The target is an ASCH domain-containing protein from Hyphomicrobiales, and the site poses a two-sided chemical problem. One side is greasy: Phe6, Val41, Phe43, Leu110, Leu133 and Leu136 offer hydrophobic surface that a binder can cover. The other is polar: the stretch from Leu102 to Gln108, a strand running into a loop, presents backbone groups that need hydrogen-bonding partners. Charged residues such as Glu114 and Lys118 lie nearby. A good binder must satisfy both sides at once.

Every structure and every verdict on binding here is computed; none has been measured in the laboratory.

Target sequence: MKSHSFLIFSIKPKWANMIAQGSKTYELRRRPPPQSAIGNVAFVYATAPSSQITCACRVDGILKDNKEELWHQVGDLTGCTKLEYDEYFRDKDVAYAVELKLLYVPIQNLHRQELKQKFGFTIPQSWRWADELKELIG

The starting binder is an 81-residue, largely helical miniprotein. Its loop residues Ile36 and Ile38 pair through their backbones with the target's Val105 and Ile107, while its helix 4 lies across the greasy surface.

Starting binder: NKEEEERNKRVKELAERIVERAKKAEEEKGGSGEPIRIDFKEVLKEFRKLSEEDKKKLIELAQQVDNPAVIAFVALLALLL

Predicted starting complex, target first:
């Protein structure tokens, strides 16, 4: 029996919806999770005004490259325009993309208010490990 | 103990339904271009009725199935504890 770890990603509603719809499979980060995150379940928290977990994914890869090459490789799968991409990495030579394979989209909403009240659940600014889930599930 | 055995049987049956629903959702996703939406309304209702001890036992049983979709579903239930 394996021990399971979990991540939570905070993603703006526009792009969180694209992940849930299957049109976006790469999520950009300036500071990505470590390679040890590959294989783990990641929950997508759509930030305000949605303020809810919208889907569950698996981390399938973490790409690192210069930003021009990374755009060439996966730009069409980010849901970003080139302008959005260039601005996100404006002062960076190195860019990262986290591959998130959609597992499913739950019908029931998991709003921030309920998560915070029931579990002391903290919403990350970018991403975090969900150690509370690891302790509950193992 | 008959009461303990019956309680454990009910928990095991619910765990099996969780696994079945997660695997079915995974199969439907693989054959469709649309996002797959899981309705776990009935499972969630039964889950919420369980004691805290039985909820944890249910999660423990279901997670023995080493399948990413099952583990993700179990983790969503844990968020509702």
């Amino acid at each position: 029996m394996k021990s399971h770890s979990f991540l939570i990603f905070s993603i703006k509603p526009k792009w969180a919806n694209m992940i849930a719809q299957g049109s976006k499979t790469y999520e950009l980060r300036r500071r990505p999770p470590p390679q040890s995150a590959i294989g783990n379940v990641a929950f997508v928290y759509a930030t305000a005004p949605s303020s809810q977990i919208t889907c569950a994914c698996r981390v399938d890869g973490i790409l690192k490259d210069n930003k021009e090459e990374l755009w060439h490789q996966v730009g069409d799968l980010t849901g970003c325009t080139k302008l959005e991409y260039d601005e996100y990495f404006r002062d960076k030579d190195v860019a990262y993309a986290v591959e998130l394979k959609l597992l499913y989209v739950p019908i029931q909403n998991l709003h921030r208010q309920e998560l915070k009240q029931k579990f002391g659940f903290t919403i990350p600014q970018s991403w975090r490990w969900a150690d509370e889930l690891k302790e509950l599930i193992g | 103990n008959k009461e303990e055995e019956e309680r454990n049987k009910r928990v095991k049956e619910l765990a099996e339904r969780i696994v079945e629903r997660a695997k079915k959702a995974e199969e439907e996703k693989g054959g469709s271009g649309e996002p797959i939406r899981i309705d776990f309304k009935e499972v969630l209702k039964e889950f919420r009725k369980l004691s805290e001890e039985d909820k944890k036992k249910l999660i423990e049983l279901a997670q023995q199935v080493d399948n990413p979709a099952v583990i993700a579903f179990v983790a969503l239930l844990a968020l509702l504890l």

Each mutant below is compared with the running best, which at first is this starting binder.

### Mutant 1: positions 38 and 41

The edits are p.Ile38Val + p.Lys41Arg, and they are predicted to be tolerated, with no real change in score. The running best stays as it is. Ile38, in the loop before helix 2, touches the target's Tyr104 and shares backbone hydrogen bonds with Val105 and Ile107; Val38 keeps all of this. Residue 41 only grazes the target's loop, before and after. The likely reason for the tie is that both edits preserve side-chain character, hydrophobic in one case and positive in the other.

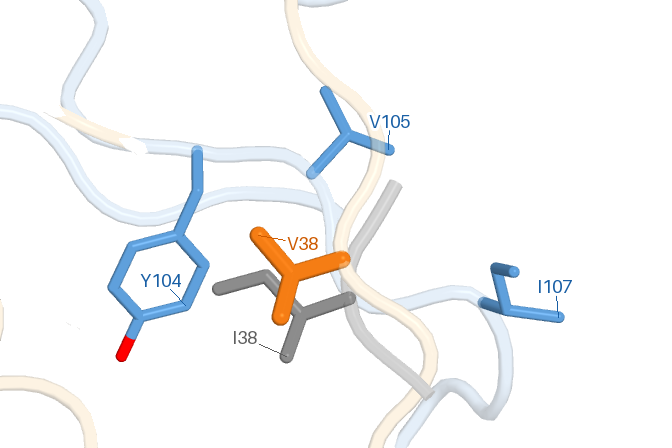
Binder edit p.Ile38Val near the target's Tyr104, Val105 and Ile107, with the old side chain in gray, the new one in orange and target residues in blue. The close-ups each come from a single predicted structure, whose polar contacts are dashed; the description keeps to bonds found in a majority of the models.

### Mutant 2: positions 36 and 40

With p.Ile36Pro + p.Phe40Asn, predicted affinity rises by a large margin, and this mutant becomes the running best. Ile36 offers the target only its backbone pairing with Val105; Pro36 keeps that and also touches Leu102 and Tyr104. Phe40, at the start of helix 2, has no lasting contact, whereas the side chain of Asn40 hydrogen-bonds to the backbone of Gln108 and rests against Pro106. A polar amide plausibly suits this exposed backbone better than an idle aromatic ring, but the pair does not show how the gain divides.

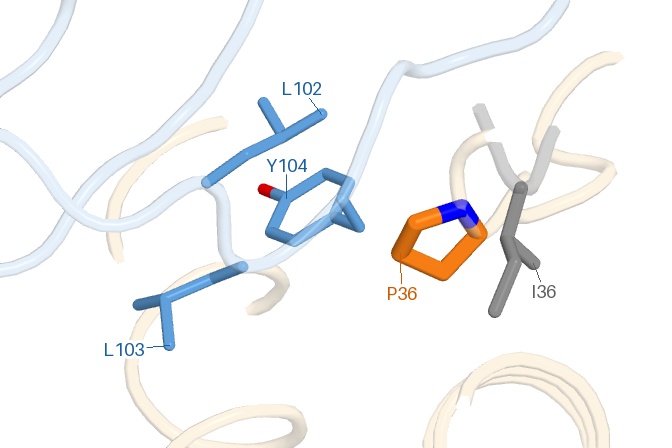
Binder edit p.Ile36Pro beside the target's Leu102, Leu103 and Tyr104.

### Mutant 3: positions 72 and 75

The next edits, p.Ala72Leu + p.Ala75Gly, are predicted to be severely damaging, so the running best is kept. Both alanines sit on helix 4. Ala72 touches the target's Val41 and Tyr104, with a backbone hydrogen bond to Tyr104; Ala75 lies against Phe6 and Phe43. The model cannot place the mutant reliably, so its new contacts cannot be read. Glycine certainly removes a hydrophobic methyl group, but leucine's added bulk may matter as much.

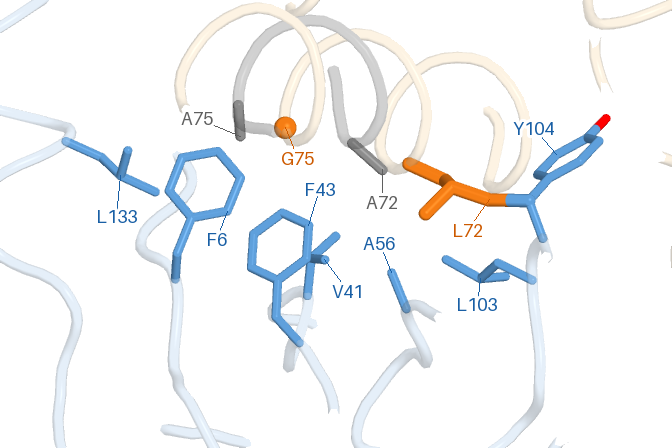
Binder edits p.Ala72Leu and p.Ala75Gly near the target's Phe6, Val41, Phe43 and Tyr104.

### Mutant 4: positions 36 and 40 again

Here p.Pro36Ile + p.Asn40Pro is far inferior by the score, and the running best remains. Isoleucine returns to position 36, while position 40 receives a residue not yet seen there. No dependable pose emerges. Proline has no polar side chain, so it cannot replace Asn40's hydrogen bond to the backbone of the target's Gln108; that is a plausible part of the loss, though the two edits are not separated.

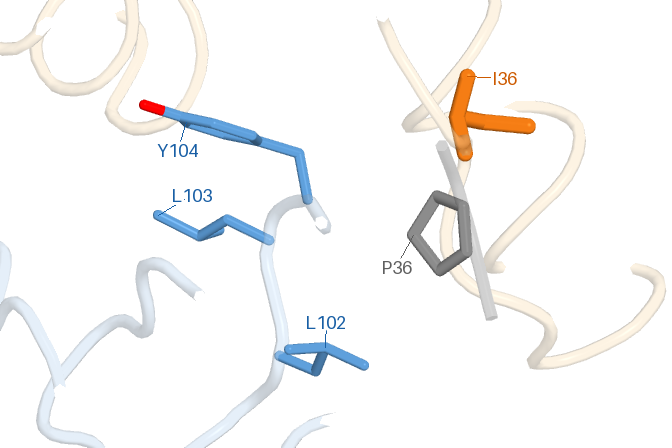
Binder edit p.Pro36Ile beside the target's Leu102, Leu103 and Tyr104.

### Mutant 5: positions 73 and 81

The pair p.Phe73Ser + p.Leu81Ile is predicted to weaken binding greatly, and it is not carried forward. Phe73, on helix 4, makes a backbone hydrogen bond to the target's Tyr104. Leu81, the binder's last residue, touches Leu136. Again the modelled placement is too uncertain to interpret. Serine gives up a large aromatic surface, which may contribute, but the contacts cannot apportion blame.

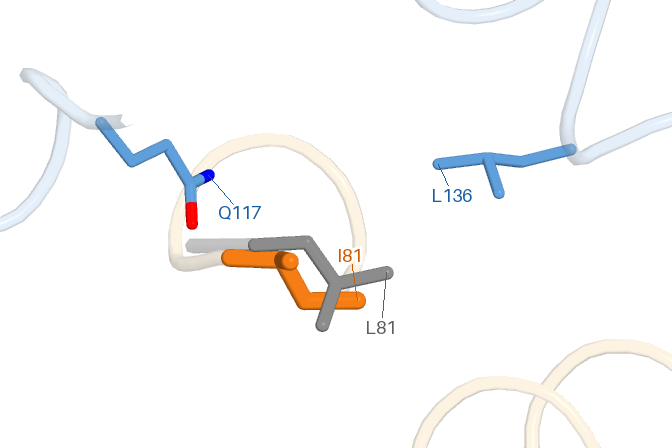
Binder edit p.Leu81Ile laid onto the earlier design's pose, near the target's Gln117 and Leu136.

### Mutant 6: positions 52 and 63

By the score, p.Glu52Leu + p.Gln63Leu is neither superior nor inferior, and the running best does not change. Both positions are on helix 3. Glu52 loses its salt bridge with the target's Lys118. The side chain of Gln63 had hydrogen-bonded to the backbones of Leu136 and Gly138; Leu63 cannot, but it still touches Ile137. That surviving hydrophobic contact may help offset the polar losses, although the contacts alone do not explain so even a result.

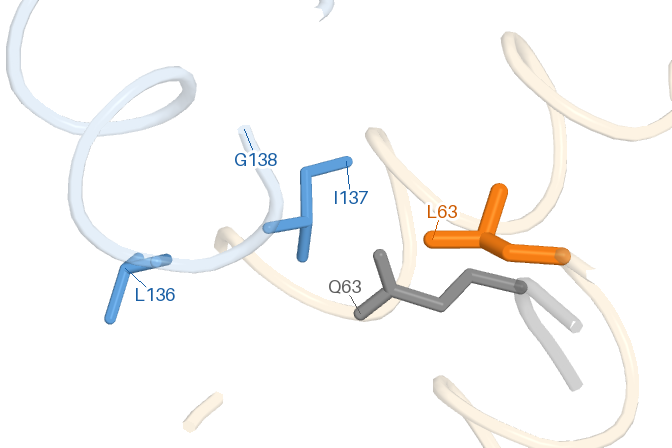
Binder edit p.Gln63Leu near the target's Leu136, Ile137 and Gly138.

### Mutant 7: positions 37 and 44

For p.Arg37Glu + p.Leu44Glu, predicted affinity falls sharply; the running best stands. Leu44, on helix 2, rests against the target's Gln108 and Leu110. Glu44 instead hydrogen-bonds to Tyr104 and to the backbone of Ile107, so it is hardly idle. Yet the whole binder shifts, and Pro36 and Ile38 lose their backbone pairing with Val105. The new polar contacts probably do not repay that loss. Which glutamate causes the shift is unresolved.

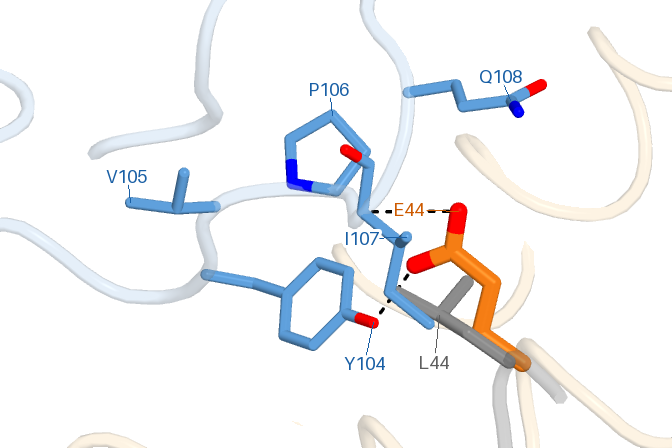
Binder edit p.Leu44Glu, with the old binder laid onto the new pose, near the target's Tyr104, Pro106, Ile107 and Gln108.

### Mutant 8: position 69

The single edit p.Ala69Ile is predicted to strengthen binding by a large margin and is carried forward as the new running best. Ala69, near the start of helix 4, makes only marginal contact with the target's Tyr104. Ile69 rests against Leu103. Elsewhere, the binder's Arg37 gains contact with Ile107, and its Ile59 with Leu136. The simplest inference is that a larger hydrophobic side chain covers greasy surface that alanine is too small to reach.

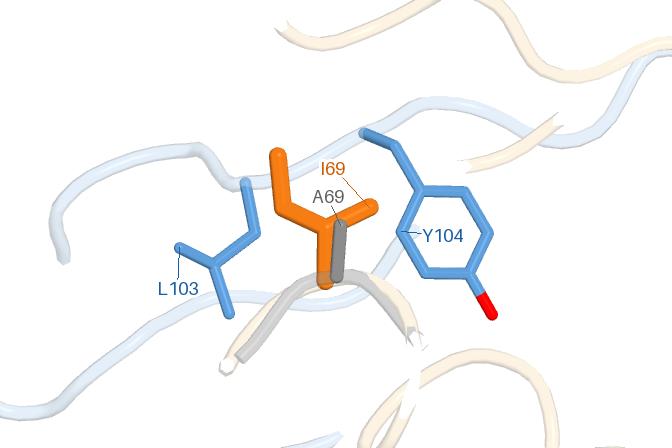
Binder edit p.Ala69Ile near the target's Leu103 and Tyr104.

### Mutant 9: positions 44 and 48

The edits p.Leu44Asp + p.Arg48Phe are predicted to be highly damaging, leaving the running best in place. Asp44 loses Leu44's contacts with the target's Gln108 and Leu110, and Phe48 finds no partner where Arg48 had only skirted Glu114. Asn40 also loses its contact with Pro106 and its hydrogen bond to the backbone of Ile107. A short, charged side chain is a poor substitute for leucine's hydrophobic contact, a likely factor, though Phe48 may share the blame.

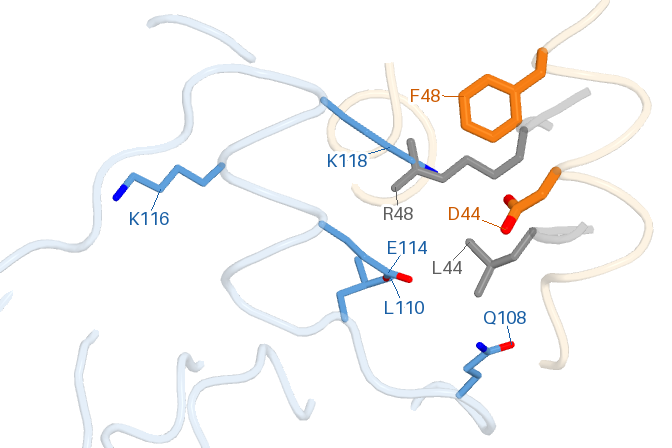
Binder edits p.Leu44Asp and p.Arg48Phe near the target's Gln108, Leu110 and Glu114.

### Mutant 10: position 81

Alone, p.Leu81Ala is far inferior by the score, and the running best is retained. Leu81 touches the target's Leu136; Ala81 does not, though its backbone hydrogen-bonds to Lys118. At a distance, Asn40 loses its contact with Pro106 and its hydrogen bonds to the backbones of Ile107 and Gln108. The trimmed hydrophobic side chain probably anchors this end of the binder less well.

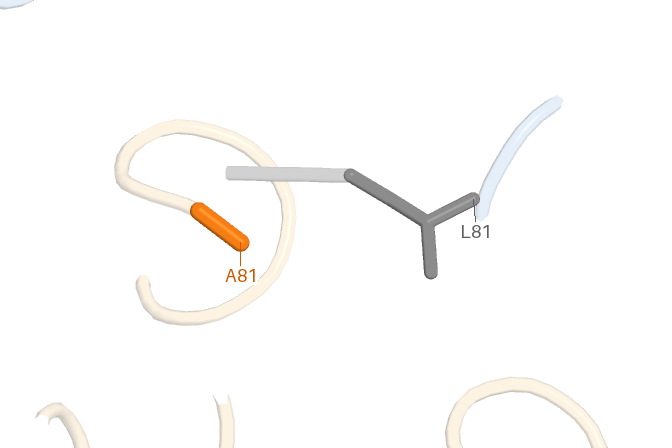
Binder edit p.Leu81Ala, with the old binder laid onto the new pose and no target residue close enough to be drawn.

### Mutant 11: positions 63 and 75

The combination p.Gln63Leu + p.Ala75Phe is predicted to weaken binding strongly and is set aside. Leu63 gives up Gln63's hydrogen bonds and its contact with the target's Ile137, touching His4 instead. Phe75 reaches more of the target than Ala75 did, adding His4, Val41 and Leu133 to Phe6 and Phe43. Meanwhile Ile71 loses both His4 and Phe6. The larger ring may be crowding its neighbors, but this pair cannot prove it.

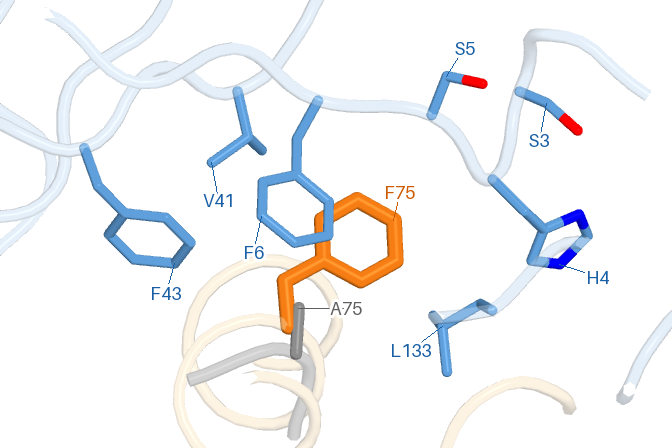
Binder edit p.Ala75Phe near the target's His4, Phe6, Val41, Phe43 and Leu133.

### Mutant 12: position 75 alone

Now p.Ala75Phe stands by itself, and it too is predicted to be severely damaging; the running best holds. Phe75 again gains contacts, here with the target's His4, Val41 and Ile137, while Ile71 loses Phe6 and Leu79 loses Leu133. So the phenylalanine is enough to cause a large fall without any change at position 63. More contacts do not mean a better fit: the likely problem is size, in a place that suits a small side chain.

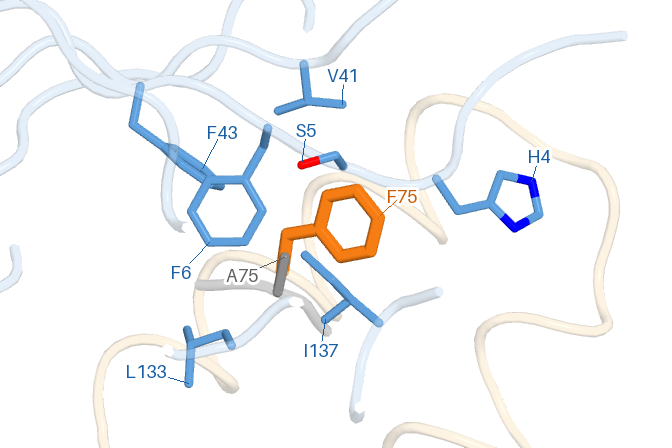
Binder edit p.Ala75Phe, made alone, near the target's Phe6, Val41, Phe43 and Ile137.

### Mutant 13: position 76

One position along helix 4, p.Leu76Phe is predicted to be tolerated, scoring about level with the running best, which is kept. Leu76 touches the target's Phe43, Ile53, Tyr104 and Leu110. Phe76 exchanges Tyr104 for Pro106 and keeps the other three. Both side chains are large and hydrophobic, which plausibly explains why the exchange costs little.

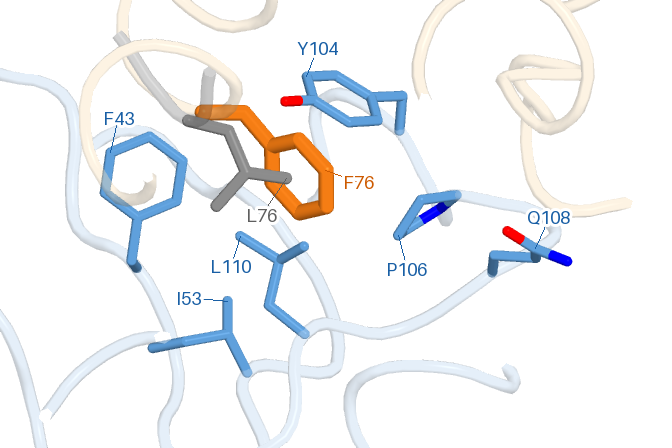
Binder edit p.Leu76Phe near the target's Phe43, Ile53, Tyr104, Pro106 and Leu110.

### Mutant 14: position 40

With p.Asn40Phe, predicted affinity drops by a wide margin, and the edit is not adopted. The side chain of Asn40 hydrogen-bonds to the backbones of the target's Ile107 and Gln108. Phe40 touches Tyr104 and Pro106, and its own backbone bonds to Gln108, but its side chain cannot make polar bonds. Losing them is the likely cost. This isolates position 40: with Pro36 present, asparagine is strongly preferred to phenylalanine.

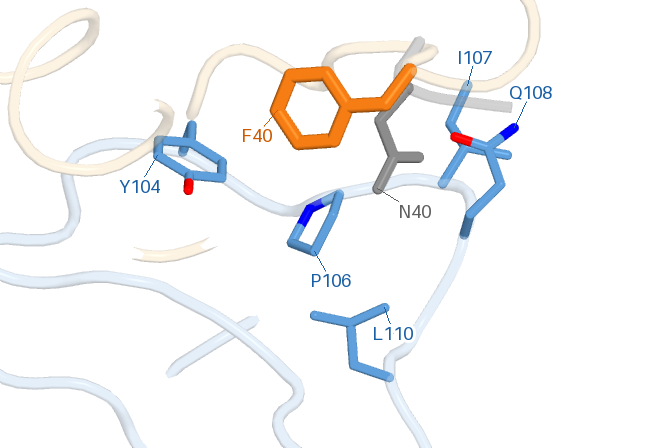
Binder edit p.Asn40Phe near the target's Tyr104, Pro106, Ile107 and Gln108.

### Mutant 15: positions 75 and 80

The edits p.Ala75Met + p.Leu80Ile are greatly inferior by the score, so the running best continues. Met75 keeps the target's Phe6 and Phe43 and adds Leu133 and Ile137. Ile80 keeps Leu110 and Glu114 but loses Leu115. As with phenylalanine, extra contact at position 75 accompanies a worse prediction, consistent with too much bulk there, though Ile80 could contribute.

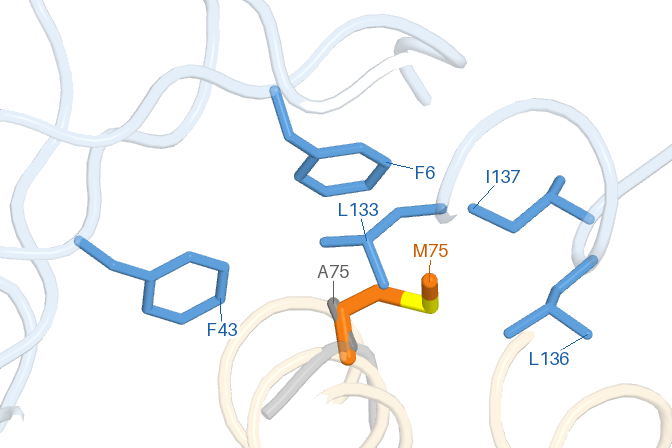
Binder edit p.Ala75Met near the target's Phe6, Phe43, Leu133 and Ile137.

### Mutant 16: positions 72 and 73

The pair p.Ala72Ile + p.Phe73Leu is predicted to be very damaging and goes no further. In the running best, Ala72 touches the target's Val41 and Tyr104, with a backbone hydrogen bond to Tyr104, which Phe73 also touches. The mutant has no trustworthy pose. Added bulk at 72 and the lost aromatic ring at 73 are both possible causes, and nothing here separates them.

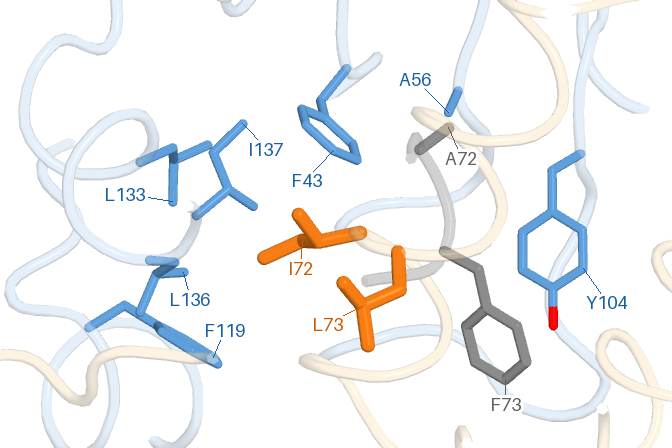
Binder edits p.Ala72Ile and p.Phe73Leu near the target's Phe43, Tyr104 and Leu133.

### Mutant 17: position 63

The single edit p.Gln63Glu is predicted to weaken binding, a plain loss rather than a drastic one, and the running best is unchanged. Glu63 still touches the target's Ile137 and hydrogen-bonds to the backbone of Gly138, but the bond to Leu136's backbone is gone. Ile59 also loses Leu136, and Phe73 loses Tyr104. Replacing a neutral amide with a negative charge probably suits these backbone groups less well.

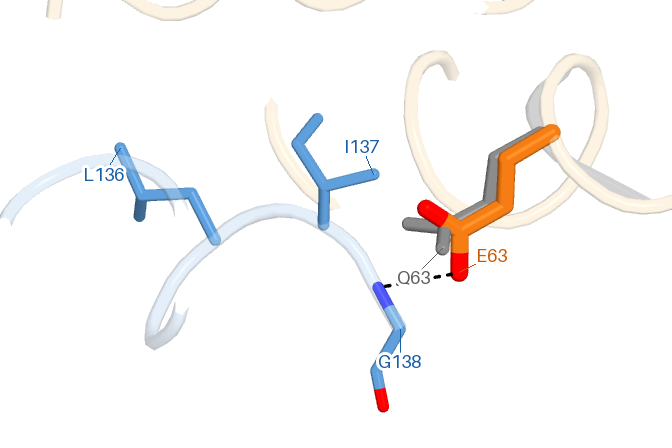
Binder edit p.Gln63Glu near the target's Leu136, Ile137 and Gly138.

### Mutant 18: positions 41 and 80

For p.Lys41Met + p.Leu80Ile, predicted affinity is essentially level, and the running best keeps its place. Met41 touches the target's Ile107, where Lys41 had merely brushed Gln108. Ile80 retains Glu114 but loses Leu110 and Leu115. The small hydrophobic gain at 41 may balance the loss at 80. Since Ile80 is tolerated in this pair, Met75 becomes the likelier culprit in mutant 15, though not a proven one.

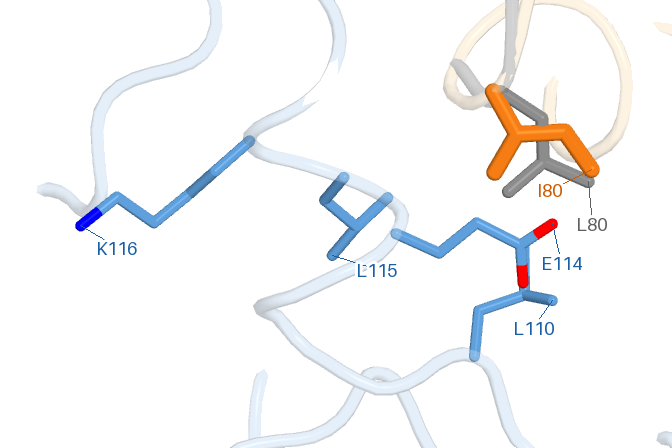
Binder edit p.Leu80Ile near the target's Leu110, Glu114 and Leu115.

### Mutant 19: positions 44 and 81

The edits p.Leu44Tyr + p.Leu81Ala are predicted to be severely damaging, and they are not carried forward. Tyr44 holds no lasting contact with the target, losing Gln108 and Leu110. Ala81 again swaps its touch on Leu136 for a backbone hydrogen bond to Lys118, and Asn40 again loses its bonds to the loop. Because p.Leu81Ala alone is already this harmful, the loss says little about tyrosine.

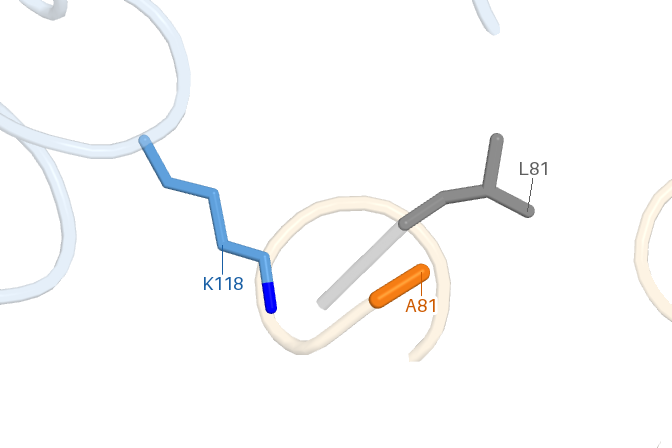
Binder edit p.Leu81Ala, made with p.Leu44Tyr and shown with the old binder laid onto the new pose, near the target's Lys118.

### The overall best

The best design is mutant 8, which carries p.Ile36Pro + p.Phe40Asn + p.Ala69Ile relative to the start. It is far superior to the starting binder by the score, and its interface is modelled with confidence.

Final binder: NKEEEERNKRVKELAERIVERAKKAEEEKGGSGEPPRIDNKEVLKEFRKLSEEDKKKLIELAQQVDNPIVIAFVALLALLL

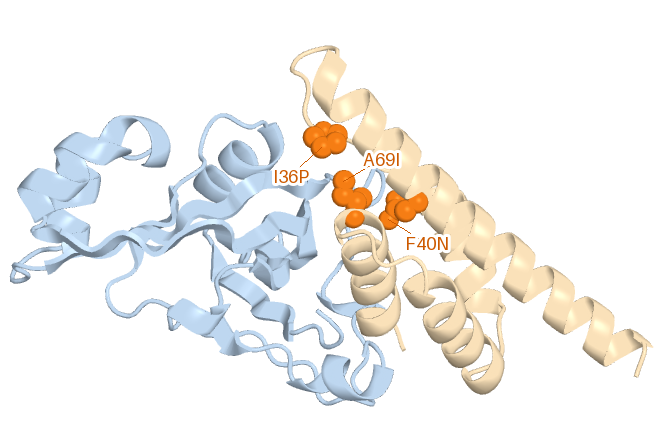
The whole final complex, with the target in pale blue, the binder in pale orange and the side chains that differ from the start as orange spheres.

### What this target wants from a binder

The predictions favor a binder that treats the two sides of the site differently. Along the target's 102–108 stretch, they favor keeping the backbone pairing of residues 36 and 38, with proline at 36 and a side chain at 40 that can hydrogen-bond to the loop's backbone. Asparagine does this; phenylalanine, tested alone, does not. Valine at 38 appears acceptable, and position 41 is permissive, though both were tested only in pairs.

Over the greasy surface, size must match place. Isoleucine at 69 is strongly favored over alanine, and position 76 accepts either leucine or phenylalanine. Position 75 favors alanine: phenylalanine alone is harmful, and glycine and methionine fared badly in pairs. Alanine at 72 and phenylalanine at 73 look worth keeping, but every test there involved a second edit. Leucine at 81 matters, since alanine alone costs a great deal. Isoleucine at 80 passed in one pair and failed in another.

Leucine at 44 is also the safer choice; the acidic replacements failed, though always with a partner. At 63, neutral glutamine is preferred to glutamate, while leucine was tolerated only alongside the edit at 52. The main things to avoid are acidic side chains at 44 and 63, bulk at 75, and trimming at 81. One loose end is the binder's Lys29, which sits near the target's Lys101, a like-charge pairing that no mutant tested.